# Reshaping a nanobody against an Hpt domain

The target is an Hpt domain-containing protein from Pseudomonadota.

Target sequence: MTREVIALFRTDAVLRLDAIGEAIRSDDAQALSWASHALVGAAGNVGAVAMQSVGMALETHAKTGVVPVNATQQLERLRGYWEKTRAVLDNWL

Starting nanobody, numbered sequentially along the chain: QVQLVESGGGLVQAGGSLRLSCAASGLTFRYYDLGWFRQAPGKEREFVAAIAGPGYTKYADSVKGRFTISRDNSKNTQYLQMNSLKPEDTAVYYCAASDNFILLVLGGADYWGQGTQVTVSS

Modelled complex:
Amino acid sequence: MTREVIALFRTDAVLRLDAIGEAIRSDDAQALSWASHALVGAAGNVGAVAMQSVGMALETHAKTGVVPVNATQQLERLRGYWEKTRAVLDNWL
Amino acid sequence: QVQLVESGGGLVQAGGSLRLSCAASGLTFRYYDLGWFRQAPGKEREFVAAIAGPGYTKYADSVKGRFTISRDNSKNTQYLQMNSLKPEDTAVYYCAASDNFILLVLGGADYWGQGTQVTVSS
Repeated sequence: MTREVIALFRTDAVLRLDAIGEAIRSDDAQALSWASHALVGAAGNVGAVAMQSVGMALETHAKTGVVPVNATQQLERLRGYWEKTRAVLDNWL
Repeated sequence: QVQLVESGGGLVQAGGSLRLSCAASGLTFRYYDLGWFRQAPGKEREFVAAIAGPGYTKYADSVKGRFTISRDNSKNTQYLQMNSLKPEDTAVYYCAASDNFILLVLGGADYWGQGTQVTVSS
């Protein structure tokens, strides 16, 4: 894992999480699907499997055309996994 | 069918400016991360600039402060404004799109344009 990849992920993850939050607030399933997909890709690049798992569930649900009723709870789980992942990656450098 | 079409290349004197455009069909840029790459004769293709869907940008060190990437989602188009051009900027410039920003910056993309020639004379 290069320092460049970690730095890009830290910035990208924050922006994708914020986009998921906005999609949930606006009840926009299409935006949620795309933002979740982008987060899954970013998480995959650094091996953040817990973030990938929750992001994939959100993406899959959003593709059915609805924002899941538990979407806010799932976003909170993602943010928690993000903080743990960031701390691990920061120590690994 | 996805097509990315670059335009705006040409011959310009050192110190001059060019603005490249890339229009897409079959793909909605709003939901993609977009980039520009370039390849000079005898060299590997190199990253120039990228803009993420939310608007975050990244530039190669060699172009920082001189080049600006932007997008206009209503026109399904991205742009590269190139100022203070140098002979070493001479290359074919490629439009790129990806759903993975990190891979895009590292040289991976799902879609590529045909390229447009930029030649900077001294």

All structures and outcomes here come from computation rather than experiment.

## 1. Positions 31, 33 and 56

What do the binder substitutions Tyr31 to Arg, Asp33 to Ser and Tyr56 to Phe do to predicted affinity?

Result: They lower it, so the starting nanobody remains our template, the best design so far.

In the binder's CDR1 loop, Tyr31 rests against target Trp34, and Asp33 forms a salt bridge with target Arg16. In CDR2, Tyr56 meets target Thr11 and Leu15. The variant cannot be placed reliably on the target. Losing the salt bridge is a plausible cause, though three simultaneous changes obscure the blame.

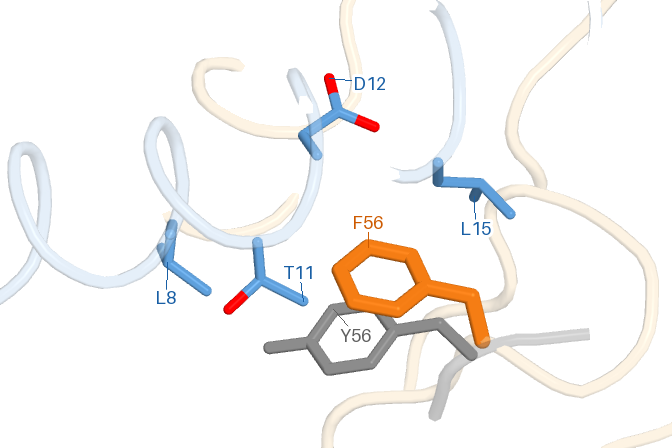
Binder Tyr56 to Phe, with the old side chain gray, the new one orange, and target Leu8, Thr11, Asp12 and Leu15 blue. The close-ups each come from a single predicted structure, whose polar contacts are dashed; some don't hold up in repeat predictions, and the text doesn't count them.

## 2. Positions 54, 102 and 106

Does changing Pro54 to Gln, Ile102 to His and Leu106 to Phe damage binding?

Result: It does; predicted binding suffers.

Binder Pro54 lies against target Leu15 and Arg16. In CDR3, Leu106 only grazes the target, but Ile102 nestles among target Val5, Leu8, Phe9 and Asn45. Polar histidine probably suits that mostly greasy patch poorly, although there is no dependable model of the new contacts.

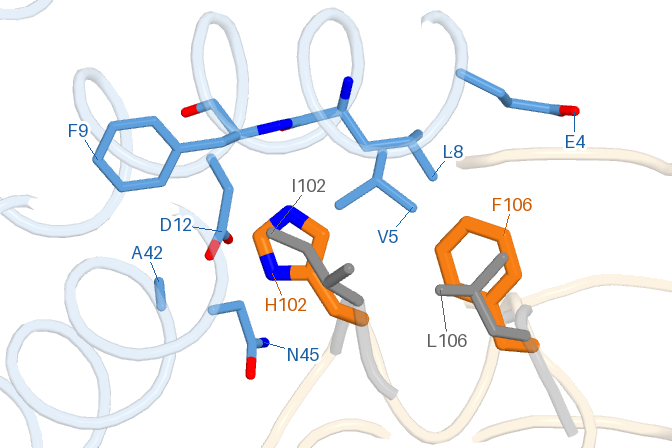
Binder Ile102 to His and Leu106 to Phe, near target Glu4, Val5, Leu8 and Phe9.

## 3. Positions 100, 102 and 105

Where does a variant with Asn100 to Thr, Ile102 to Thr and Val105 to Lys stand against the template?

Result: Behind it in predicted binding.

Binder Asn100 hydrogen-bonds to target Asn45 and the backbone of target Gly41, while binder Ile102 and Val105 share target Leu8. The variant's placement is uncertain. Threonine may be too short to keep those bonds, and the other two changes bring polarity to a hydrophobic surface.

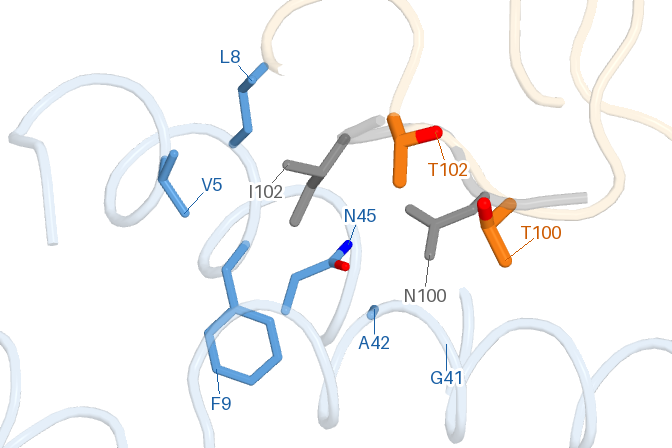
Binder Asn100 to Thr and Ile102 to Thr, overlaid on the template's pose beside target Leu8, Phe9, Gly41 and Asn45.

## 4. Positions 52 and 53

What happens to affinity when Ala52 goes to Ile and Gly53 to Gln?

Result: It is predicted to rise, and this variant becomes the template.

Both small CDR2 residues only brushed target Arg16. Now Ile52 presses against target Leu15 and Arg16, while Gln53 lightly touches that same leucine. The larger hydrophobic side chain probably fills unused space, though neither substitution is tested alone.

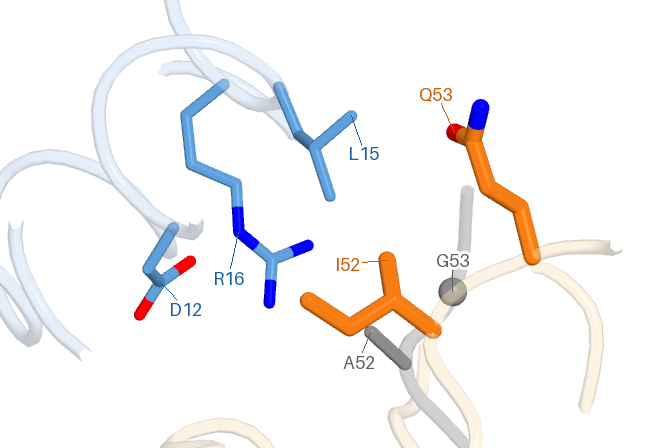
Binder Ala52 to Ile and Gly53 to Gln, with target Asp12, Leu15 and Arg16.

## 5. Positions 31 and 102

Is binding harmed by Tyr31 to Thr together with Ile102 to Arg?

Result: It is; predicted binding suffers badly.

In this template, Tyr31 lies against target Gln30 and Trp34, and Ile102 still covers the patch around target Phe9. No convincing complex emerges for the variant. It removes an aromatic ring at one site and would put a charge among hydrophobic residues at the other, and either could be costly.

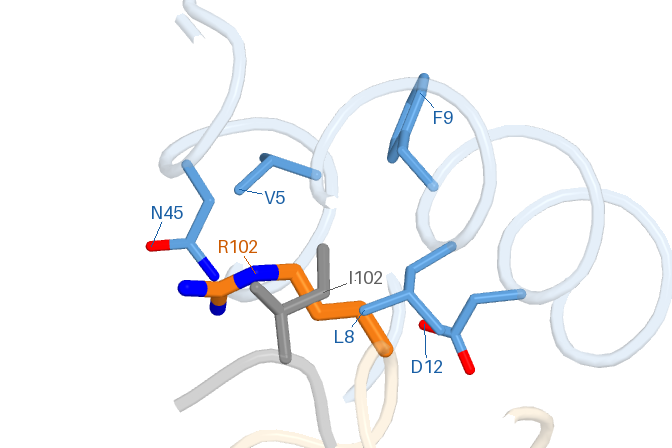
Binder Ile102 to Arg, with target Val5, Leu8, Phe9 and Asn45.

## 6. Positions 31, 32 and 99

How does a variant with Tyr31 to Leu, Tyr32 to Val and Asp99 to His compare with the template?

Result: It falls far behind in modelled binding.

Both binder tyrosines meet target Trp34, Tyr32 only faintly, while Asp99 in CDR3 hydrogen-bonds to target His37. The new contacts are unresolved. Aliphatic side chains may replace the rings poorly, and histidine lacks the carboxylate that makes aspartate a good hydrogen-bond acceptor.

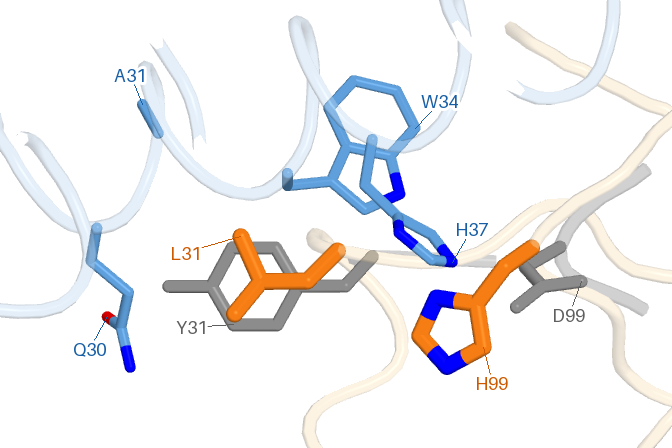
Binder Tyr31 to Leu and Asp99 to His, near target Gln30, Trp34 and His37.

## 7. Positions 31, 32 and 56

What do Tyr31 to Val, Tyr32 to Arg and Tyr56 to Gln do to affinity?

Result: They sharply lower the predicted affinity.

Three binder rings disappear, two from beside target Trp34 and one from target Thr11 and Leu15. The variant has no trustworthy docking position, perhaps because its side chains cannot supply the same broad, flat surfaces.

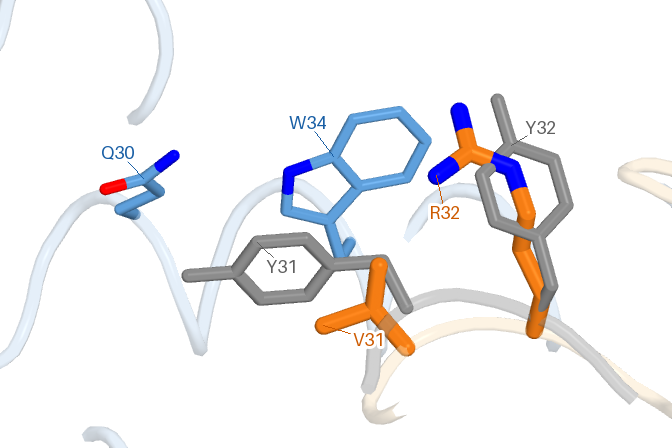
Binder Tyr31 to Val and Tyr32 to Arg, overlaid on the template's pose beside target Gln30 and Trp34.

## 8. Positions 33 and 56

Does pairing Asp33 to Lys with Tyr56 to Phe hurt binding?

Result: It does; computed binding is much weaker.

The binder's Tyr56, next to target Thr11 and Leu15, loses only a hydroxyl. Lysine at 33, however, would face the positive charge of target Arg16 where a salt bridge used to be. Repulsion is a reasonable guess, but the new geometry is uncertain, and Phe56 also appears in variant 1, so it cannot be cleared.

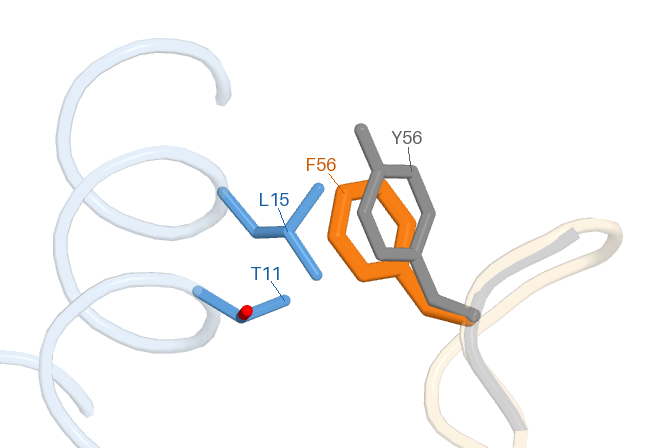
Binder Tyr56 to Phe, overlaid on the template's pose beside target Thr11 and Leu15.

## 9. Positions 56 and 103

Where do Tyr56 to Gly and Leu103 to Phe leave the binder relative to the template?

Result: Far behind in predicted binding.

Glycine removes the side chain that covered target Thr11 and Leu15, and may loosen CDR2. Binder Leu103 only skims target Asn45, though a bulkier ring could crowd that spot. Without a reliable complex, both explanations stay open.

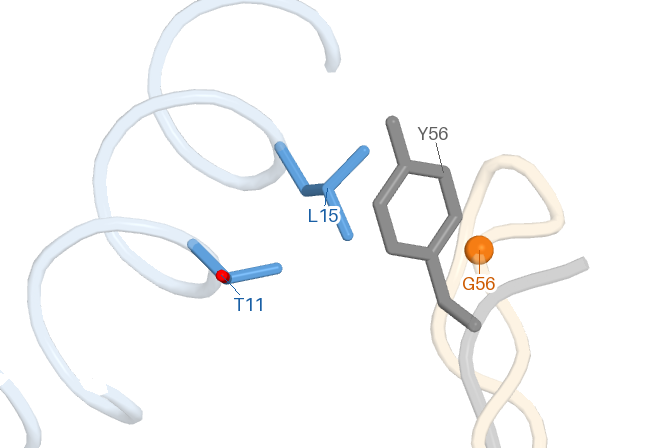
Binder Tyr56 to Gly, with target Thr11 and Leu15.

## 10. Positions 99, 101 and 103

How does affinity respond to Asp99 to Gly, Phe101 to Asn and Leu103 to Asp?

Result: It is predicted to drop steeply.

The binder loses the side chain that bonded to target His37. Its Phe101, lightly touching target Leu8, Asp12 and Arg16, turns polar, as does its Leu103. Together these changes may unsettle CDR3, and the model finds no clear way to seat the variant.

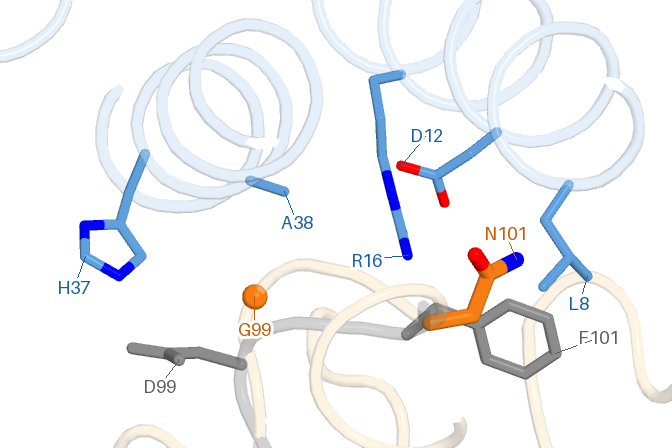
Binder Asp99 to Gly and Phe101 to Asn, near target Leu8, Asp12, Arg16 and His37.

## 11. Positions 52 and 101

Do Ile52 to Leu and Phe101 to His damage binding?

Result: They do; predicted binding suffers greatly.

Leucine keeps the size of binder Ile52 but branches differently, which may spoil the fit against target Leu15 and Arg16. Histidine makes the ring at 101 more polar beside that same arginine. The variant's contacts cannot be established, and the old ones do not readily explain so large a loss.

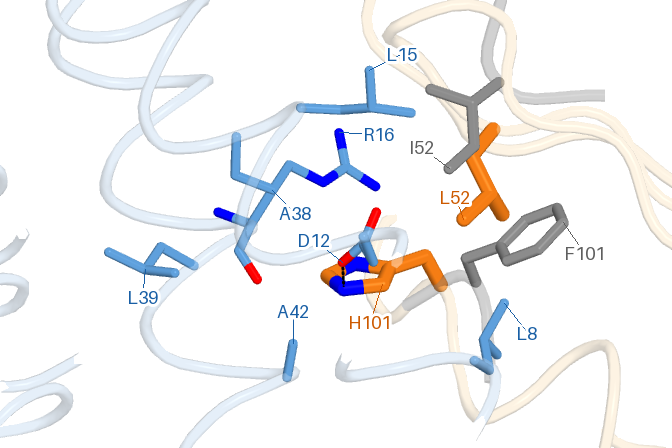
Binder Ile52 to Leu and Phe101 to His, near target Leu8, Asp12, Leu15 and Arg16.

## 12. Positions 30, 34 and 54

Where does a binder with Arg30 to Asn, Leu34 to Val and Pro54 to Tyr stand?

Result: Far ahead of the template in predicted binding, and all three substitutions carry forward.

Binder Pro54 had no stable contact in this template, whereas Tyr54 reaches target Ala19. Binder Arg30 grazed target Asp28 and Ala31, whereas Asn30 leans on target Trp34. Binder position 34 makes no consistent contact before or after.

The whole nanobody also shifts. Its Tyr31 leaves target Gln30 to meet target His37 and hydrogen-bond to target Ser33. Its Gln53 gains a hydrogen bond to target Arg16, and its Ile102 lets go of target Val5. The gain may owe as much to this repositioning as to any one side chain.

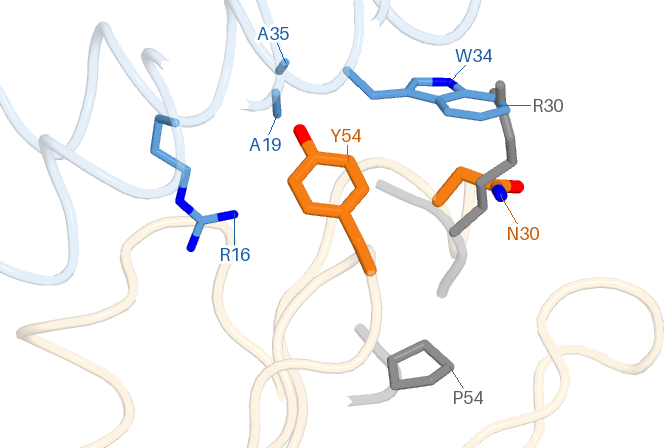
Binder Arg30 to Asn and Pro54 to Tyr, with the old binder overlaid on the new pose near target Arg16, Ala19, Trp34 and Ala35.

## 13. Positions 58 and 103

What do Lys58 to Phe and Leu103 to Arg do to affinity?

Result: They raise the predicted affinity, and both join the template.

Binder Lys58 lay against target Leu8, while Phe58 settles on target Thr11 and Leu15, a sensible home for a nonpolar ring. Position 103 has no lasting contact either way. Binder Gln53 trades hydrogen bonds with target Arg16 and the Trp34 backbone for bonds to the backbone of target Ala31 and Ala35, and binder Asn30 slips off target Trp34. The new ring is a plausible contributor, but its effect is not isolated.

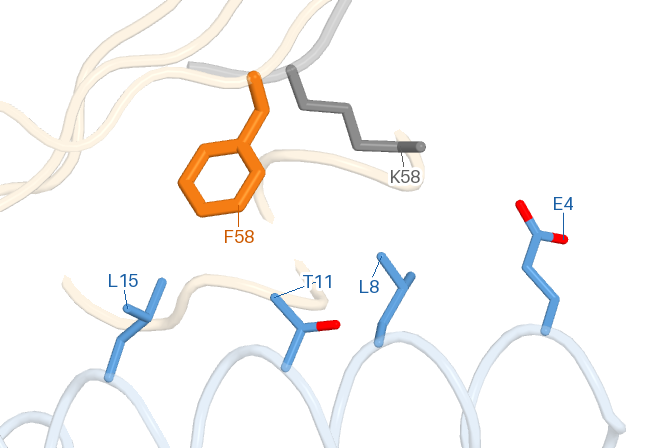
Binder Lys58 to Phe, with target Glu4, Leu8, Thr11 and Leu15.

## 14. Positions 28, 29 and 108

Is binding harmed by Thr28 to Asp, Phe29 to Ser and Gly108 to Arg?

Result: It isn't; predicted binding improves, making this the new template.

Binder positions 28 and 108 hold no regular target contact before or after, and position 29 just brushes target Trp34 in both forms. Framework residue Arg71 loses its contact with that tryptophan. The contacts do not explain the improvement.

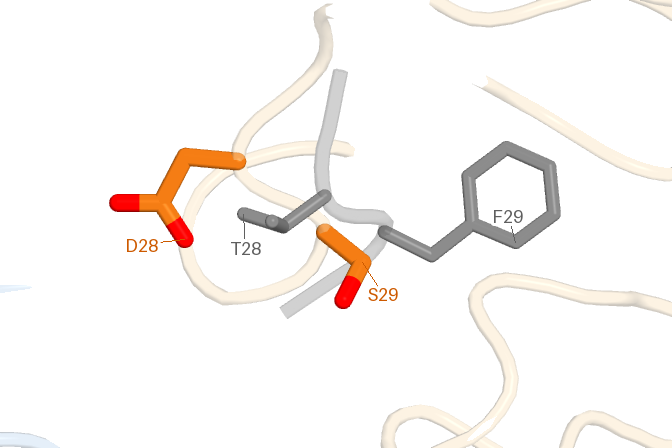
Binder Thr28 to Asp and Phe29 to Ser, with no target residue close enough to draw.

## 15. Positions 58 and 101

How does a variant with Phe58 to Trp and Phe101 to Lys compare with the template?

Result: It lands far behind in expected binding.

By now binder Phe58 sits on target Leu15, and binder Phe101 on target Asp12. Lysine might seem a natural partner for that aspartate, yet no credible bound arrangement appears. The ring at 101 may matter for its shape and hydrophobicity, or tryptophan may be too large at 58.

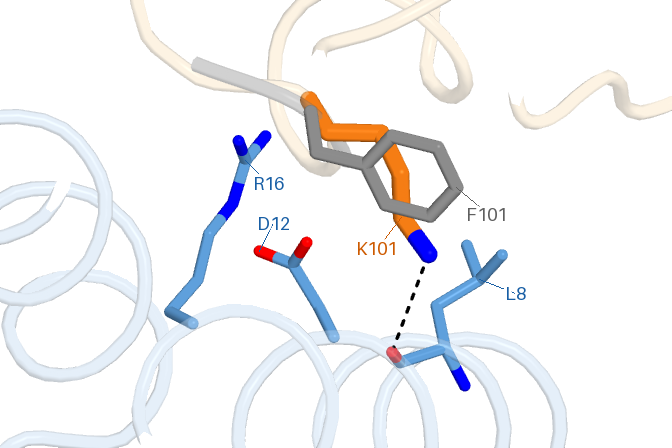
Binder Phe101 to Lys, with target Leu8, Asp12 and Arg16.

## 16. Positions 33 and 52

What happens to affinity with Asp33 to Asn and Ile52 to Phe?

Result: It is predicted to fall sharply, so the template stays.

Both original binder residues engage target Arg16, and Ile52 also touches target Leu15. Asparagine removes the charge behind the salt bridge, while phenylalanine may overfill the neighbouring space. The variant cannot be positioned with confidence, so both readings are inferences.

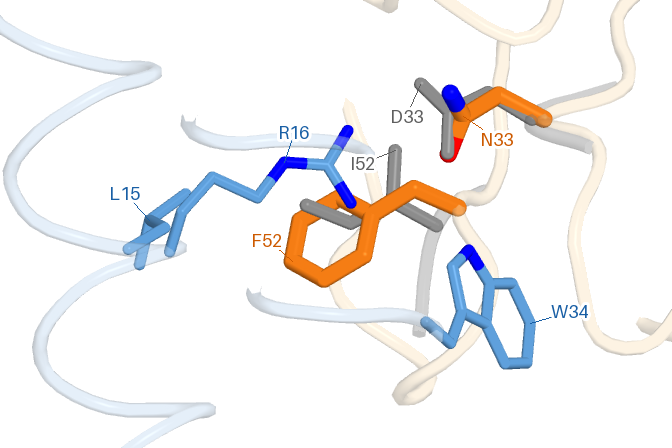
Binder Asp33 to Asn and Ile52 to Phe, overlaid on the template's pose beside target Leu15, Arg16 and Trp34.

## What this target wants

The best design is variant 14, which also inherits the substitutions of variants 4, 12 and 13. Its interface is modelled with confidence, and its predicted binding is far better than the starting nanobody's.

Final sequence: QVQLVESGGGLVQAGGSLRLSCAASGLDSNYYDVGWFRQAPGKEREFVAAIIQYGYTFYADSVKGRFTISRDNSKNTQYLQMNSLKPEDTAVYYCAASDNFIRLVLGRADYWGQGTQVTVSS

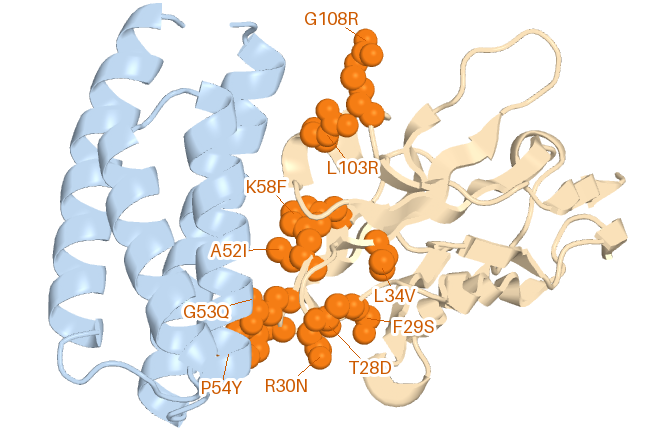
The final complex, with the target pale blue, the binder pale orange and side chains that differ from the start as orange spheres.

The predictions favor a hydrophobic, aromatic CDR2, with Ile52, Tyr56 and Phe58 around target Leu15 and Tyr54 over target Ala19 and Glu22. In CDR1, they favor the ring of Tyr31 beside target Trp34 and His37, with a hydrogen bond to target Ser33. In CDR3, nonpolar Ile102, Val105 and Leu106 gather around target Leu8, while Phe101 lies against target Asp12.

Matched polar groups complete the modelled interface. The binder's acidic Asp33 and Asp99 pair with target Arg16 and His37, respectively. Its Gln53 bonds to the target backbone at Ala31 and Ala35, and its Asn100 to target Gly41 and Asn45.

The predictions disfavor variants that remove either acid, strip the rings from binder positions 31 or 56, put polar or charged residues at 101 or 102, or swap Ile52 for leucine or phenylalanine. Because every variant combines substitutions, these preferences are firmer as an overall pattern than at any single position.